The surface this nanobody covers on ATP-dependent Clp protease proteolytic subunit 1 lies along the target's C-terminal stretch and the loops and strands beside it, where charged side chains mix with hydrophobic patches and accessible backbone.

Target sequence: MSNGFQMPTSRYVLPSFIEQSAYGTKETNPYAKLFEERIIFLGTQVDDTSANDIMAQLLVLEGMDPDRDITLYINSPGGSFTALMAIYDTMQYVRPDVQTVCLGQAASAAAVLLAAGAPGKRAVLPNSRVLIHQPATQGTQGQVSDLEIQAAEIERMRRLMETTLAEHTGKTAEQIRIDTDRDKILTAEEALEYGIVDQVFDYRKLKR

Starting nanobody: EVQLVESGGGLVQAGGSLRLSCVASGITIEDSFLAWYRQPPGNERDWVATIGSEGTRYADSVKGRFTVSRDNAKNTLYLQMNSLEPEDTATYYCWDWQHDIWGQGTLVTVSS

Computed backbone of the complex, before any changes:
Amino acid sequence: MSNGFQMPTSRYVLPSFIEQSAYGTKETNPYAKLFEERIIFLGTQVDDTSANDIMAQLLVLEGMDPDRDITLYINSPGGSFTALMAIYDTMQYVRPDVQTVCLGQAASAAAVLLAAGAPGKRAVLPNSRVLIHQPATQGTQGQVSDLEIQAAEIERMRRLMETTLAEHTGKTAEQIRIDTDRDKILTAEEALEYGIVDQVFDYRKLKR
Amino acid sequence: EVQLVESGGGLVQAGGSLRLSCVASGITIEDSFLAWYRQPPGNERDWVATIGSEGTRYADSVKGRFTVSRDNAKNTLYLQMNSLEPEDTATYYCWDWQHDIWGQGTLVTVSS
């Protein structure tokens, strides 16, 4: 049946399909099915629009049941630091515990979101990659005053990232600054030891 | 049916020790992702410790005083609590992440 079902053409196209029954039609997709189970998937680079969608999902799930945990799956290279920190604030704001699970990677500010899950409820899969590093810019042009303003903002973001990670890992902000002066790439086991997560989901139960 | 049953709570003086047990049925402790939580009177549940195949983690408030372990032959999770303080007074729960199952809790009271 090729009757108007559109194949996904890029990483920004979500698969969906229409289910028909005797009583009507129901449109669904994998992310809607996950959402029914209080699972939000952060699977892309994040901008303001996608961050707003995630924040709206957090708020809706809180409204539906403020006492049941929400789960955030993370497979993200990061993105806009301010957009990801808005997700961070919303995770701390809502009443339910937000569990975090890294499925693939959590880089940059996405690593902050991973660490920000409720204590005891943060995990990675065994082959996941966690990258922490200082915020970066793509270069800036302008008068000296404009460059000074932008440098000050980047330094403020760096300190926010450092203090936030310190709070959620049990490290000092100074230690975080030292560790993030160069890119720090963590395996699942290293992320556990560093304090970003509380569990590595063990594949041994699945291998027999 | 998956069940977790905590025991070993009681009244203890500050500086004392207790060992809590969490006996599991319907699951295998060796294969499980487990944690201890506690709920102080009138407060929300706080995370205490997590044990998995790759190691353990502890809340800052209990590091160096509490040790989590498991005995796979008895299908039992343990929490060894040393140097107890009045602030450790709480109902202690074990939790199985995979099944989202909590025990009924065991009360620990630490008198000053």
């Amino acid at each position: 049946m090729s009757n108007g079902f559109q194949m996904p053409t890029s990483r920004y196209v979500l698969p969906s399909f229409i289910e028909q029954s005797a009583y009507g039609t129901k449109e669904t997709n994998p992310y809607a099915k996950l959402f029914e189970e209080r699972i939000i998937f952060l699977g892309t680079q994040v901008d303001d629009t996608s961050a707003n969608d995630i924040m709206a999902q957090l708020l809706v799930l809180e409204g539906m049941d403020p006492d049941r945990d929400i789960t955030l799956y993370i497979n993200s290279p990061g993105g806009s630091f301010t957009a990801l920190m808005a997700i961070y604030d919303t995770m701390q704001y809502v009443r339910p515990d937000v569990q975090t699970v890294c499925l693939g990677q959590a880089a940059s500010a996405a690593a902050v979101l991973l660490a920000a899950g409720a204590p005891g409820k943060r995990a990675v899969l065994p082959n996941s990659r966690v990258l922490i590093h200082q915020p970066a810019t793509q270069g800036t042009q302008g008068q000296v005053s404009d460059l000074e303003i932008q440098a000050a903002e980047i330094e403020r973001m760096r300190r926010l990232m450092e203090t936030t990670l310190a709070e959620h890992t049990g490290k000092t902000a100074e230690q975080i600054r030292i560790d993030t002066d160069r890119d720090k790439i963590l395996t699942a086991e290293e992320a556990l030891e560093y304090g970003i997560v509380d569990q590595v989901f063990d594949y041994r139960k699945l291998k027999r | 049916e998956v069940q977790l049953v905590e025991s070993g709570g009681g009244l203890v003086q500050a500086g004392g020790s207790l060992r809590l047990s969490c006996v599991a049925s319907g699951i295998t402790i060796e294969d499980s992702f487990l944690a201890w939580y506690r709920q102080p009177p009138g407060n929300e549940r706080d995370w205490v410790a997590t044990i998995g195949s790759e190691g353990t983690r502890y809340a800052d408030s209990v590091k160096g005083r509490f040790t989590v372990s498991r005995d796979n032959a008895k299908n039992t999770l343990y929490l060894q609590m040393n140097s107890l303080e009045p602030e450790d007074t709480a109902t202690y729960y074990c939790w199985d992440w995979q099944h989202d199952i909590w025990g009924q809790g065991t009360l620990v009271t630490v008198s000053s």

Every complex here is a computed model, and every binding outcome a prediction rather than a measurement. Numbering runs sequentially along each chain, without an antibody scheme. Each mutant carries replacements in the binder and is compared with the incumbent, the best design so far.

The first mutant combines S53A in CDR2 with W95R in CDR3. Ser53 grazes target Asp202 and Arg204, while Trp95 rests against target Lys121. Predicted affinity falls sharply, and no reliable pose emerges. Arginine may be repelled by the lysine, though the pair is not separated.

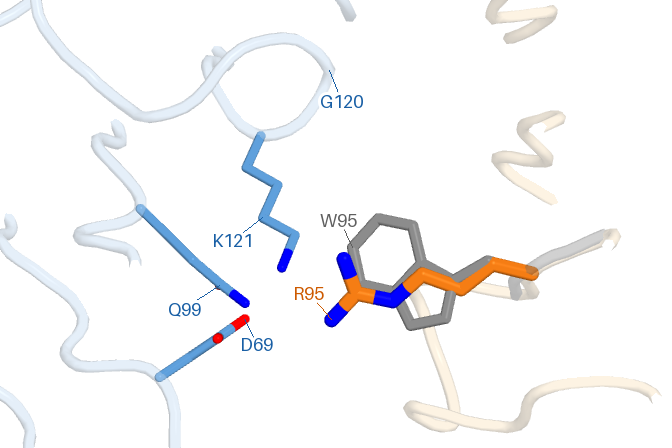
W95R is laid onto the earlier pose near target Asp69, Gln99 and Lys121, with the old side chain gray, the new one orange and target residues blue. Here and below, any dashes link polar atoms that lie close in one sampled model; the text goes by what most predictions agree on, which may be fewer bonds.

S32K and L34H alter CDR1, where Ser32 has no lasting contact and Leu34 brushes target Gln199. The pair is predicted to be severely damaging. The model cannot place the binder with confidence, and such sparse original contacts offer no explanation.

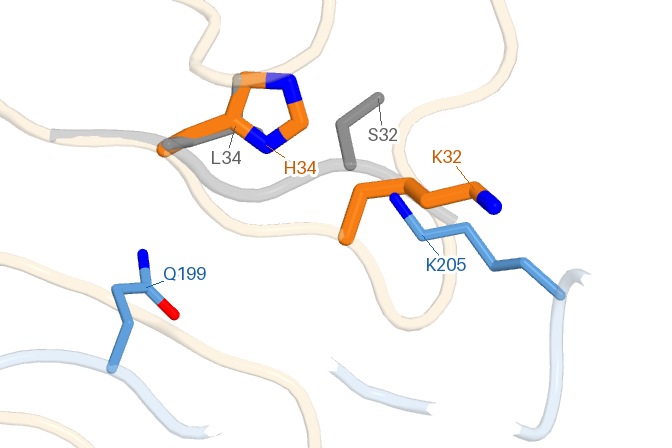
S32K and L34H are laid onto the earlier pose near target Gln199 and Lys205.

S32D and L34F revisit those positions alongside R57T. In CDR2, Arg57 lies against target Leu192 and forms a salt bridge with Asp198, despite the like charge of nearby target Arg122. Predicted affinity drops steeply, again without a dependable pose. Threonine cannot keep the salt bridge, but any of the replacements could be responsible.

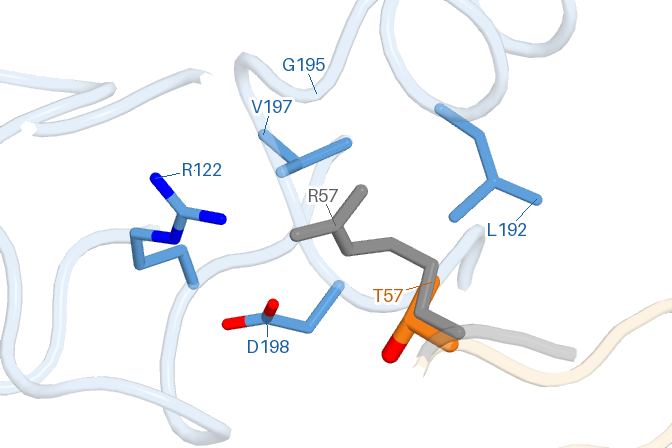
R57T is shown with target Arg122, Leu192 and Asp198.

R57T next accompanies F33Y in CDR1, where Phe33 contacts target Gln199, Phe201 and Asp202. The combination is predicted to be tolerated, with no net gain, so the starting design remains the incumbent. Tyr33 hydrogen-bonds to the target's Asp202 backbone and reaches Lys207, while Thr57 bonds to the Asp198 backbone. The salt bridge is thus dispensable here, casting suspicion on the previous mutant's CDR1 replacements.

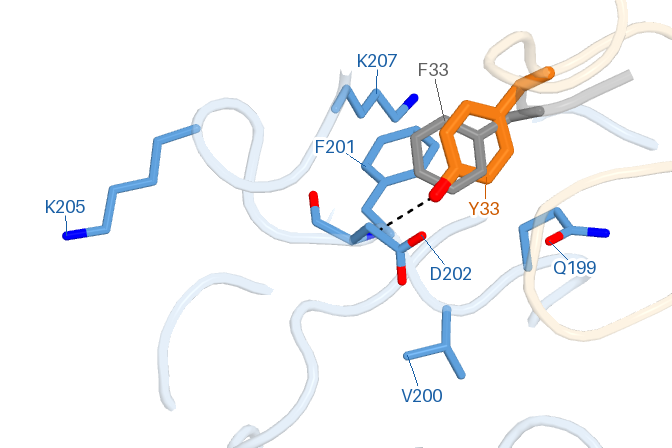
F33Y is shown with target Gln199, Phe201, Asp202 and Lys207.

Another mutant joins F33Y with G55V and D100Q. Phe33 has the contacts just described, Gly55 skims target Leu192, and Asp100 in CDR3 has no regular partner. Predicted affinity rises, and all three replacements enter the new incumbent. Tyr33 hydrogen-bonds to target Lys207 and the Asp202 backbone, Val55 settles against target Leu192, and Gln100 bonds to target Gln99. Added polar bonds and hydrophobic contact plausibly help, but the credit cannot be divided.

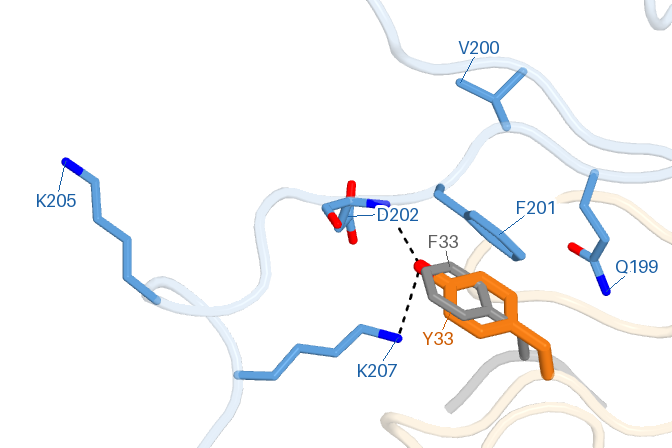
F33Y appears beside target Gln199, Phe201, Asp202 and Lys207.

H99N changes the binder's His99, a CDR3 residue with no persistent target contact. Predicted affinity holds level, and the incumbent stays. Asparagine finds no partner either, which probably explains the indifference.

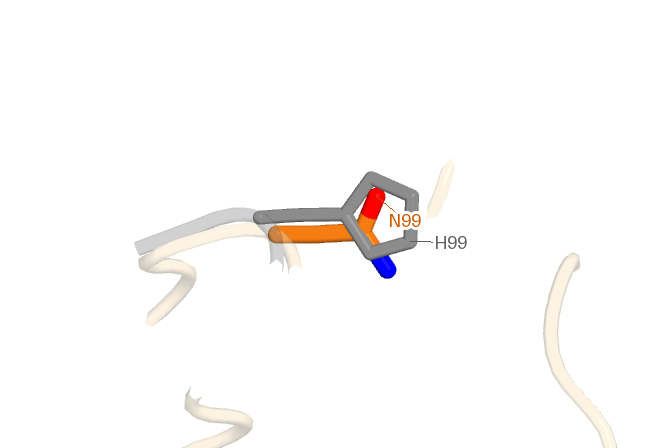
H99N is shown with no target residue close enough to draw.

S53F puts an aromatic ring where serine lightly meets target Asp202. The replacement is predicted to be damaging and is dropped. Phe53 lies against target Asp202 and Lys207, where it may shield charged groups from water without offering a hydrogen bond. More contact need not mean better contact.

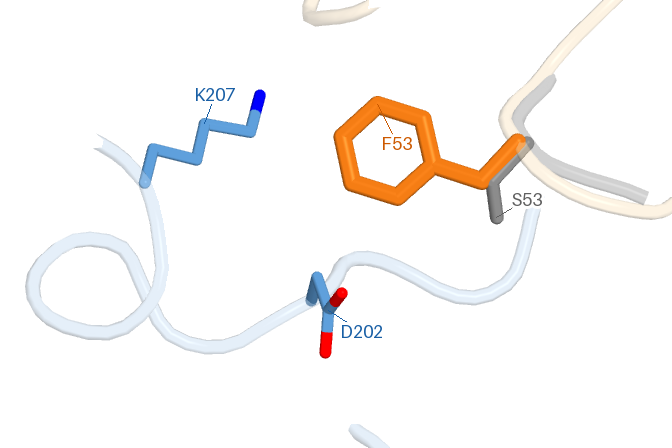
S53F is shown with target Asp202 and Lys207.

E54D shortens a CDR2 side chain that makes no consistent contact in the incumbent. It is predicted to be tolerated but is not adopted. Asp54 also stays clear of the target, and a new hydrogen bond from binder Ser53 to target Asp202 brings no evident benefit.

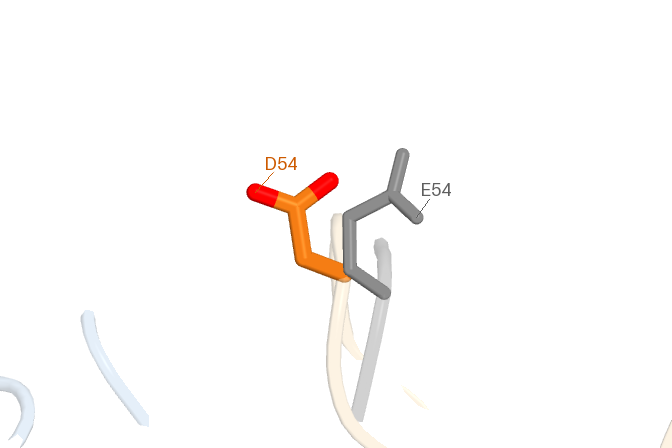
E54D is shown with no target residue within drawing range.

G52I adds a branched side chain to CDR2 where glycine just reaches target Gln199. A large fall in predicted affinity follows, with no trustworthy pose. Isoleucine may crowd the target, or the loop may need glycine's backbone freedom.

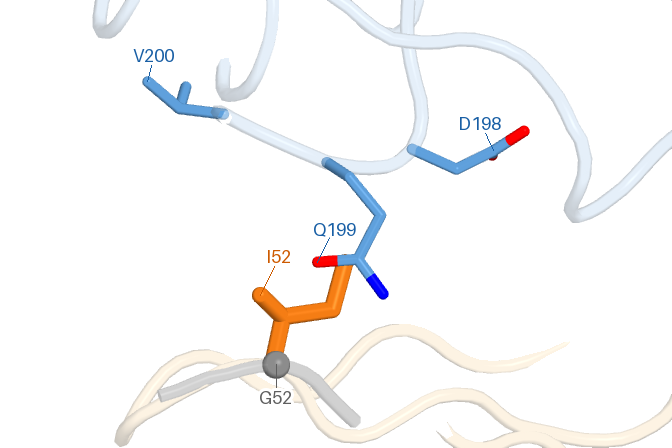
G52I is laid onto the earlier pose near target Asp198, Gln199 and Val200.

L34H now appears alone, at the leucine that brushes target Gln199. Predicted affinity is essentially unchanged, and the incumbent stands. Histidine keeps the same faint contact. This points to S32K as the earlier liability, although the background has since changed.

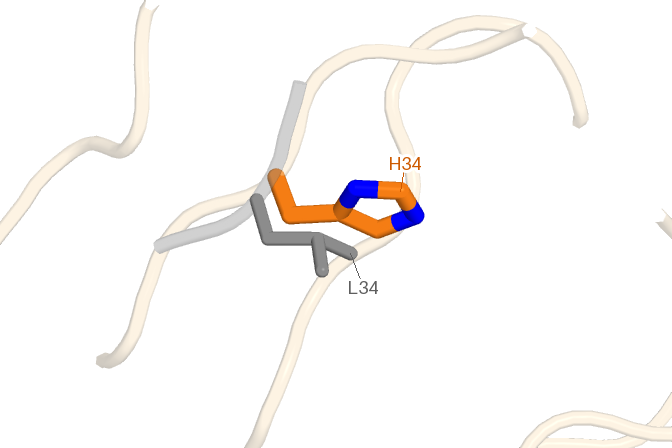
L34H is shown with no target residue near enough to include.

D31E, S32N and Y33F rework CDR1 together. Asp31 contacts target Lys207 and bonds to it through its own backbone, Ser32 grazes that lysine, and Tyr33 bonds to both Lys207 and the Asp202 backbone. The set is predicted to be highly damaging. Glu31 loses the lysine and approaches the like-charged target Asp202, Asn32 remains marginal, and Phe33 lacks the bonding hydroxyl. Repulsion and lost hydrogen bonds probably compound each other.

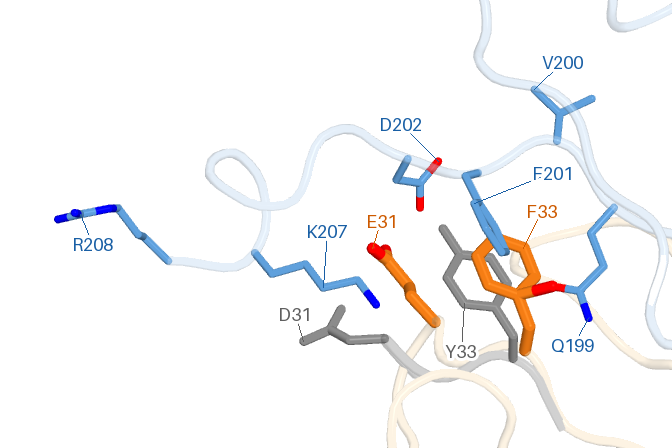
Y33F and D31E are shown with target Phe201, Asp202 and Lys207.

S32L, Y33Q and S53Q replace the same tyrosine and the serines that skim target Lys207 and Asp202, respectively. Predicted affinity falls a long way. Leu32 finds no partner and Gln53 meets target Asp202. Gln33 still touches target Gln199 and Phe201 but loses tyrosine's hydrogen bonds, and binder Ile51 loses its backbone bond to Gln199. Removing the ring is a plausible, unisolated cause.

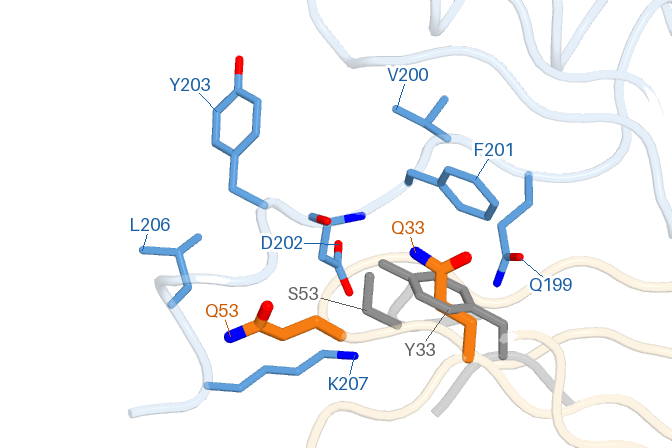
Y33Q and S53Q are shown with target Gln199, Phe201, Asp202 and Lys207.

I51D, S53H and V55I all lie in CDR2, where the original residues respectively bond through the backbone to target Gln199, graze Asp202 and rest against Leu192. The trio is predicted to be tolerated, without displacing the incumbent. Asp51 keeps the bond, as a backbone interaction can despite a different side chain. His53 loses contact, while Ile55 extends to target Glu193, so small effects may cancel.

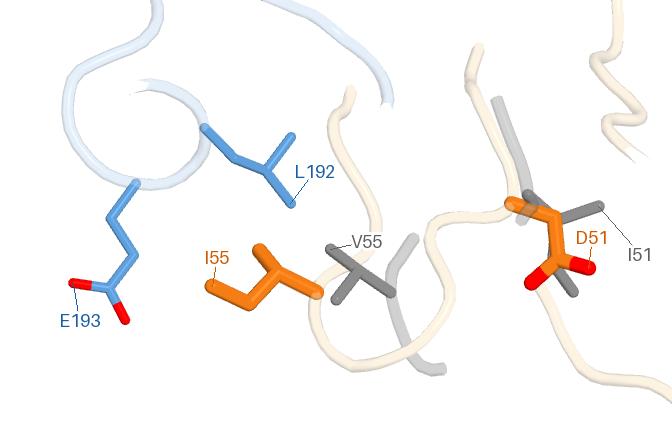
V55I and I51D are shown with target Leu192 and Glu193.

W95Q and W97Y exchange the CDR3 tryptophans. Trp95 leans on target Lys121, while Trp97 hydrogen-bonds to target Gln99 and spreads across Lys121, Arg122, Ala123, Gln199 and Phe201. Heavy damage to binding is predicted. Gln95 bonds to target Asp69 and Lys121, but Tyr97 no longer reaches Arg122, Ala123 or Gln199. The new polar bonds apparently cannot repay the lost aromatic surface.

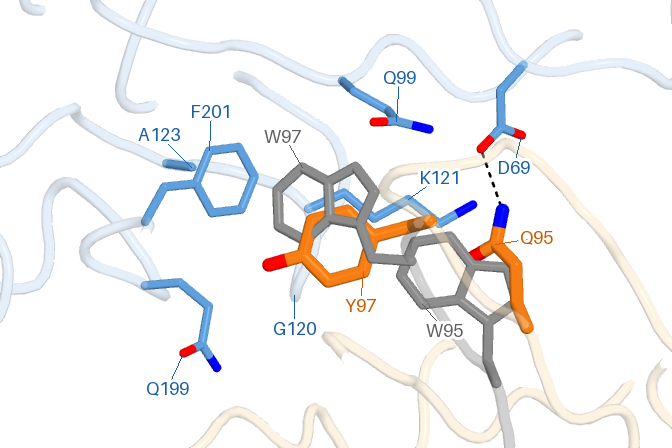
W97Y and W95Q are shown with target Asp69, Gln99, Lys121, Ala123 and Phe201.

S32A and T56S trim two side chains, of which Ser32 brushes target Lys207 and Thr56 has no stable contact. The pair is predicted to be advantageous, and both pass into a new incumbent. Ala32 and Ser56 gain no contacts, and binder Val55 even loses target Leu192 in this model, so the contacts do not explain the improvement.

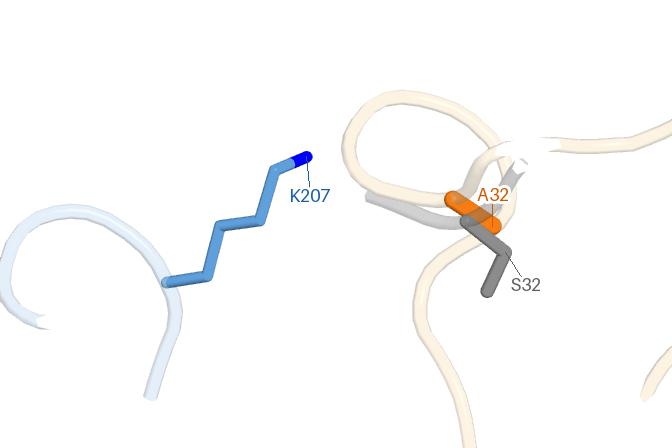
S32A is shown with target Lys207.

T50N changes a CDR2 threonine that sits against target Gln199. Predicted affinity rises, making this mutant the incumbent. Asn50 hydrogen-bonds to target Gln199 and the Gly120 backbone, and also touches Asp198. Its amide can both donate and accept hydrogen bonds, which likely suits it to bridging these two segments of the target.

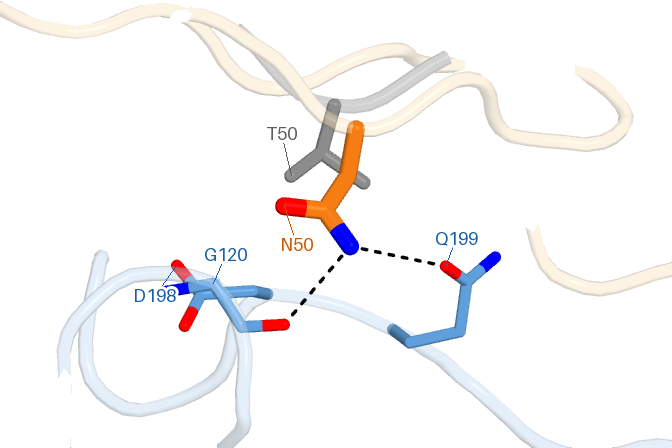
T50N is shown with target Gly120, Asp198 and Gln199.

W97N, on its own, replaces the tryptophan spanning target Gln99, Lys121 through Ala123, Gln199 and Phe201. Predicted affinity plunges, and the incumbent is retained. Asn97 preserves the hydrogen bond to target Gln99 but none of the broad packing. Binder Asn50 and Ile51 lose their bonds to target Gln199, and binder Gln100 its bond to Gln99, suggesting that the large ring also steadies the surrounding interface.

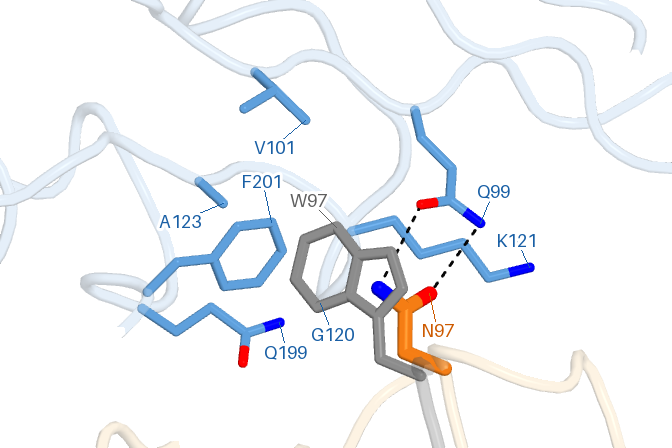
W97N is shown with target Gln99, Lys121, Ala123, Gln199 and Phe201.

The best design overall carries S32A, F33Y, T50N, G55V, T56S and D100Q. It has a confidently modelled interface and is predicted to bind far better than the starting nanobody.

Final sequence: EVQLVESGGGLVQAGGSLRLSCVASGITIEDAYLAWYRQPPGNERDWVANIGSEVSRYADSVKGRFTVSRDNAKNTLYLQMNSLEPEDTATYYCWDWQHQIWGQGTLVTVSS

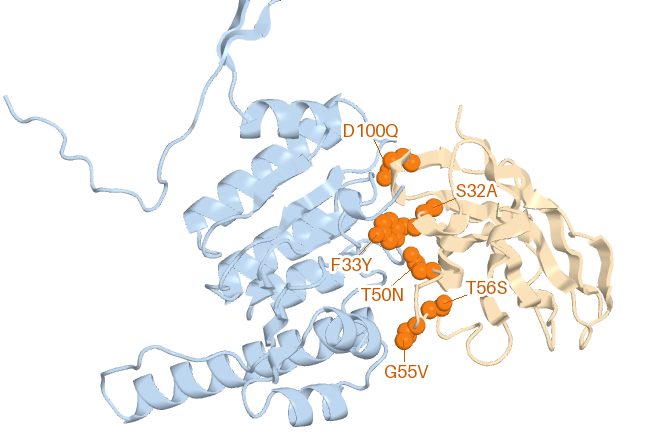
The final complex shows the target in pale blue, the binder in pale orange and side chains that differ from the start as orange spheres.

On this target, the predictions favor an aromatic core ringed by hydrogen bonds. The clearest need is tryptophan at binder position 97, covering the patch between target Gln99, Lys121 and Phe201. Trp95 beside Lys121 also seems worth keeping, though it is never changed alone. Position 33 suits tyrosine, with its ring against target Gln199 and Phe201 and its hydroxyl available to the Asp202 backbone. Position 50 favors asparagine, linking target Gly120 and Gln199.

Around this core, the favored design has glutamine at binder position 100 facing target Gln99, valine at 55 back against Leu192, and a useful-looking but replaceable Arg57 paired with Asp198. Framework Tyr37 and Trp47 meet the target's Pro119–Gly120 loop, though neither is varied.

The predictions argue against shrinking the CDR3 tryptophans, adding bulk at binder Gly52 or placing phenylalanine at 53. More tentatively, they favor keeping position 32 small and avoiding a longer acidic side chain at 31, where it approaches target Asp202.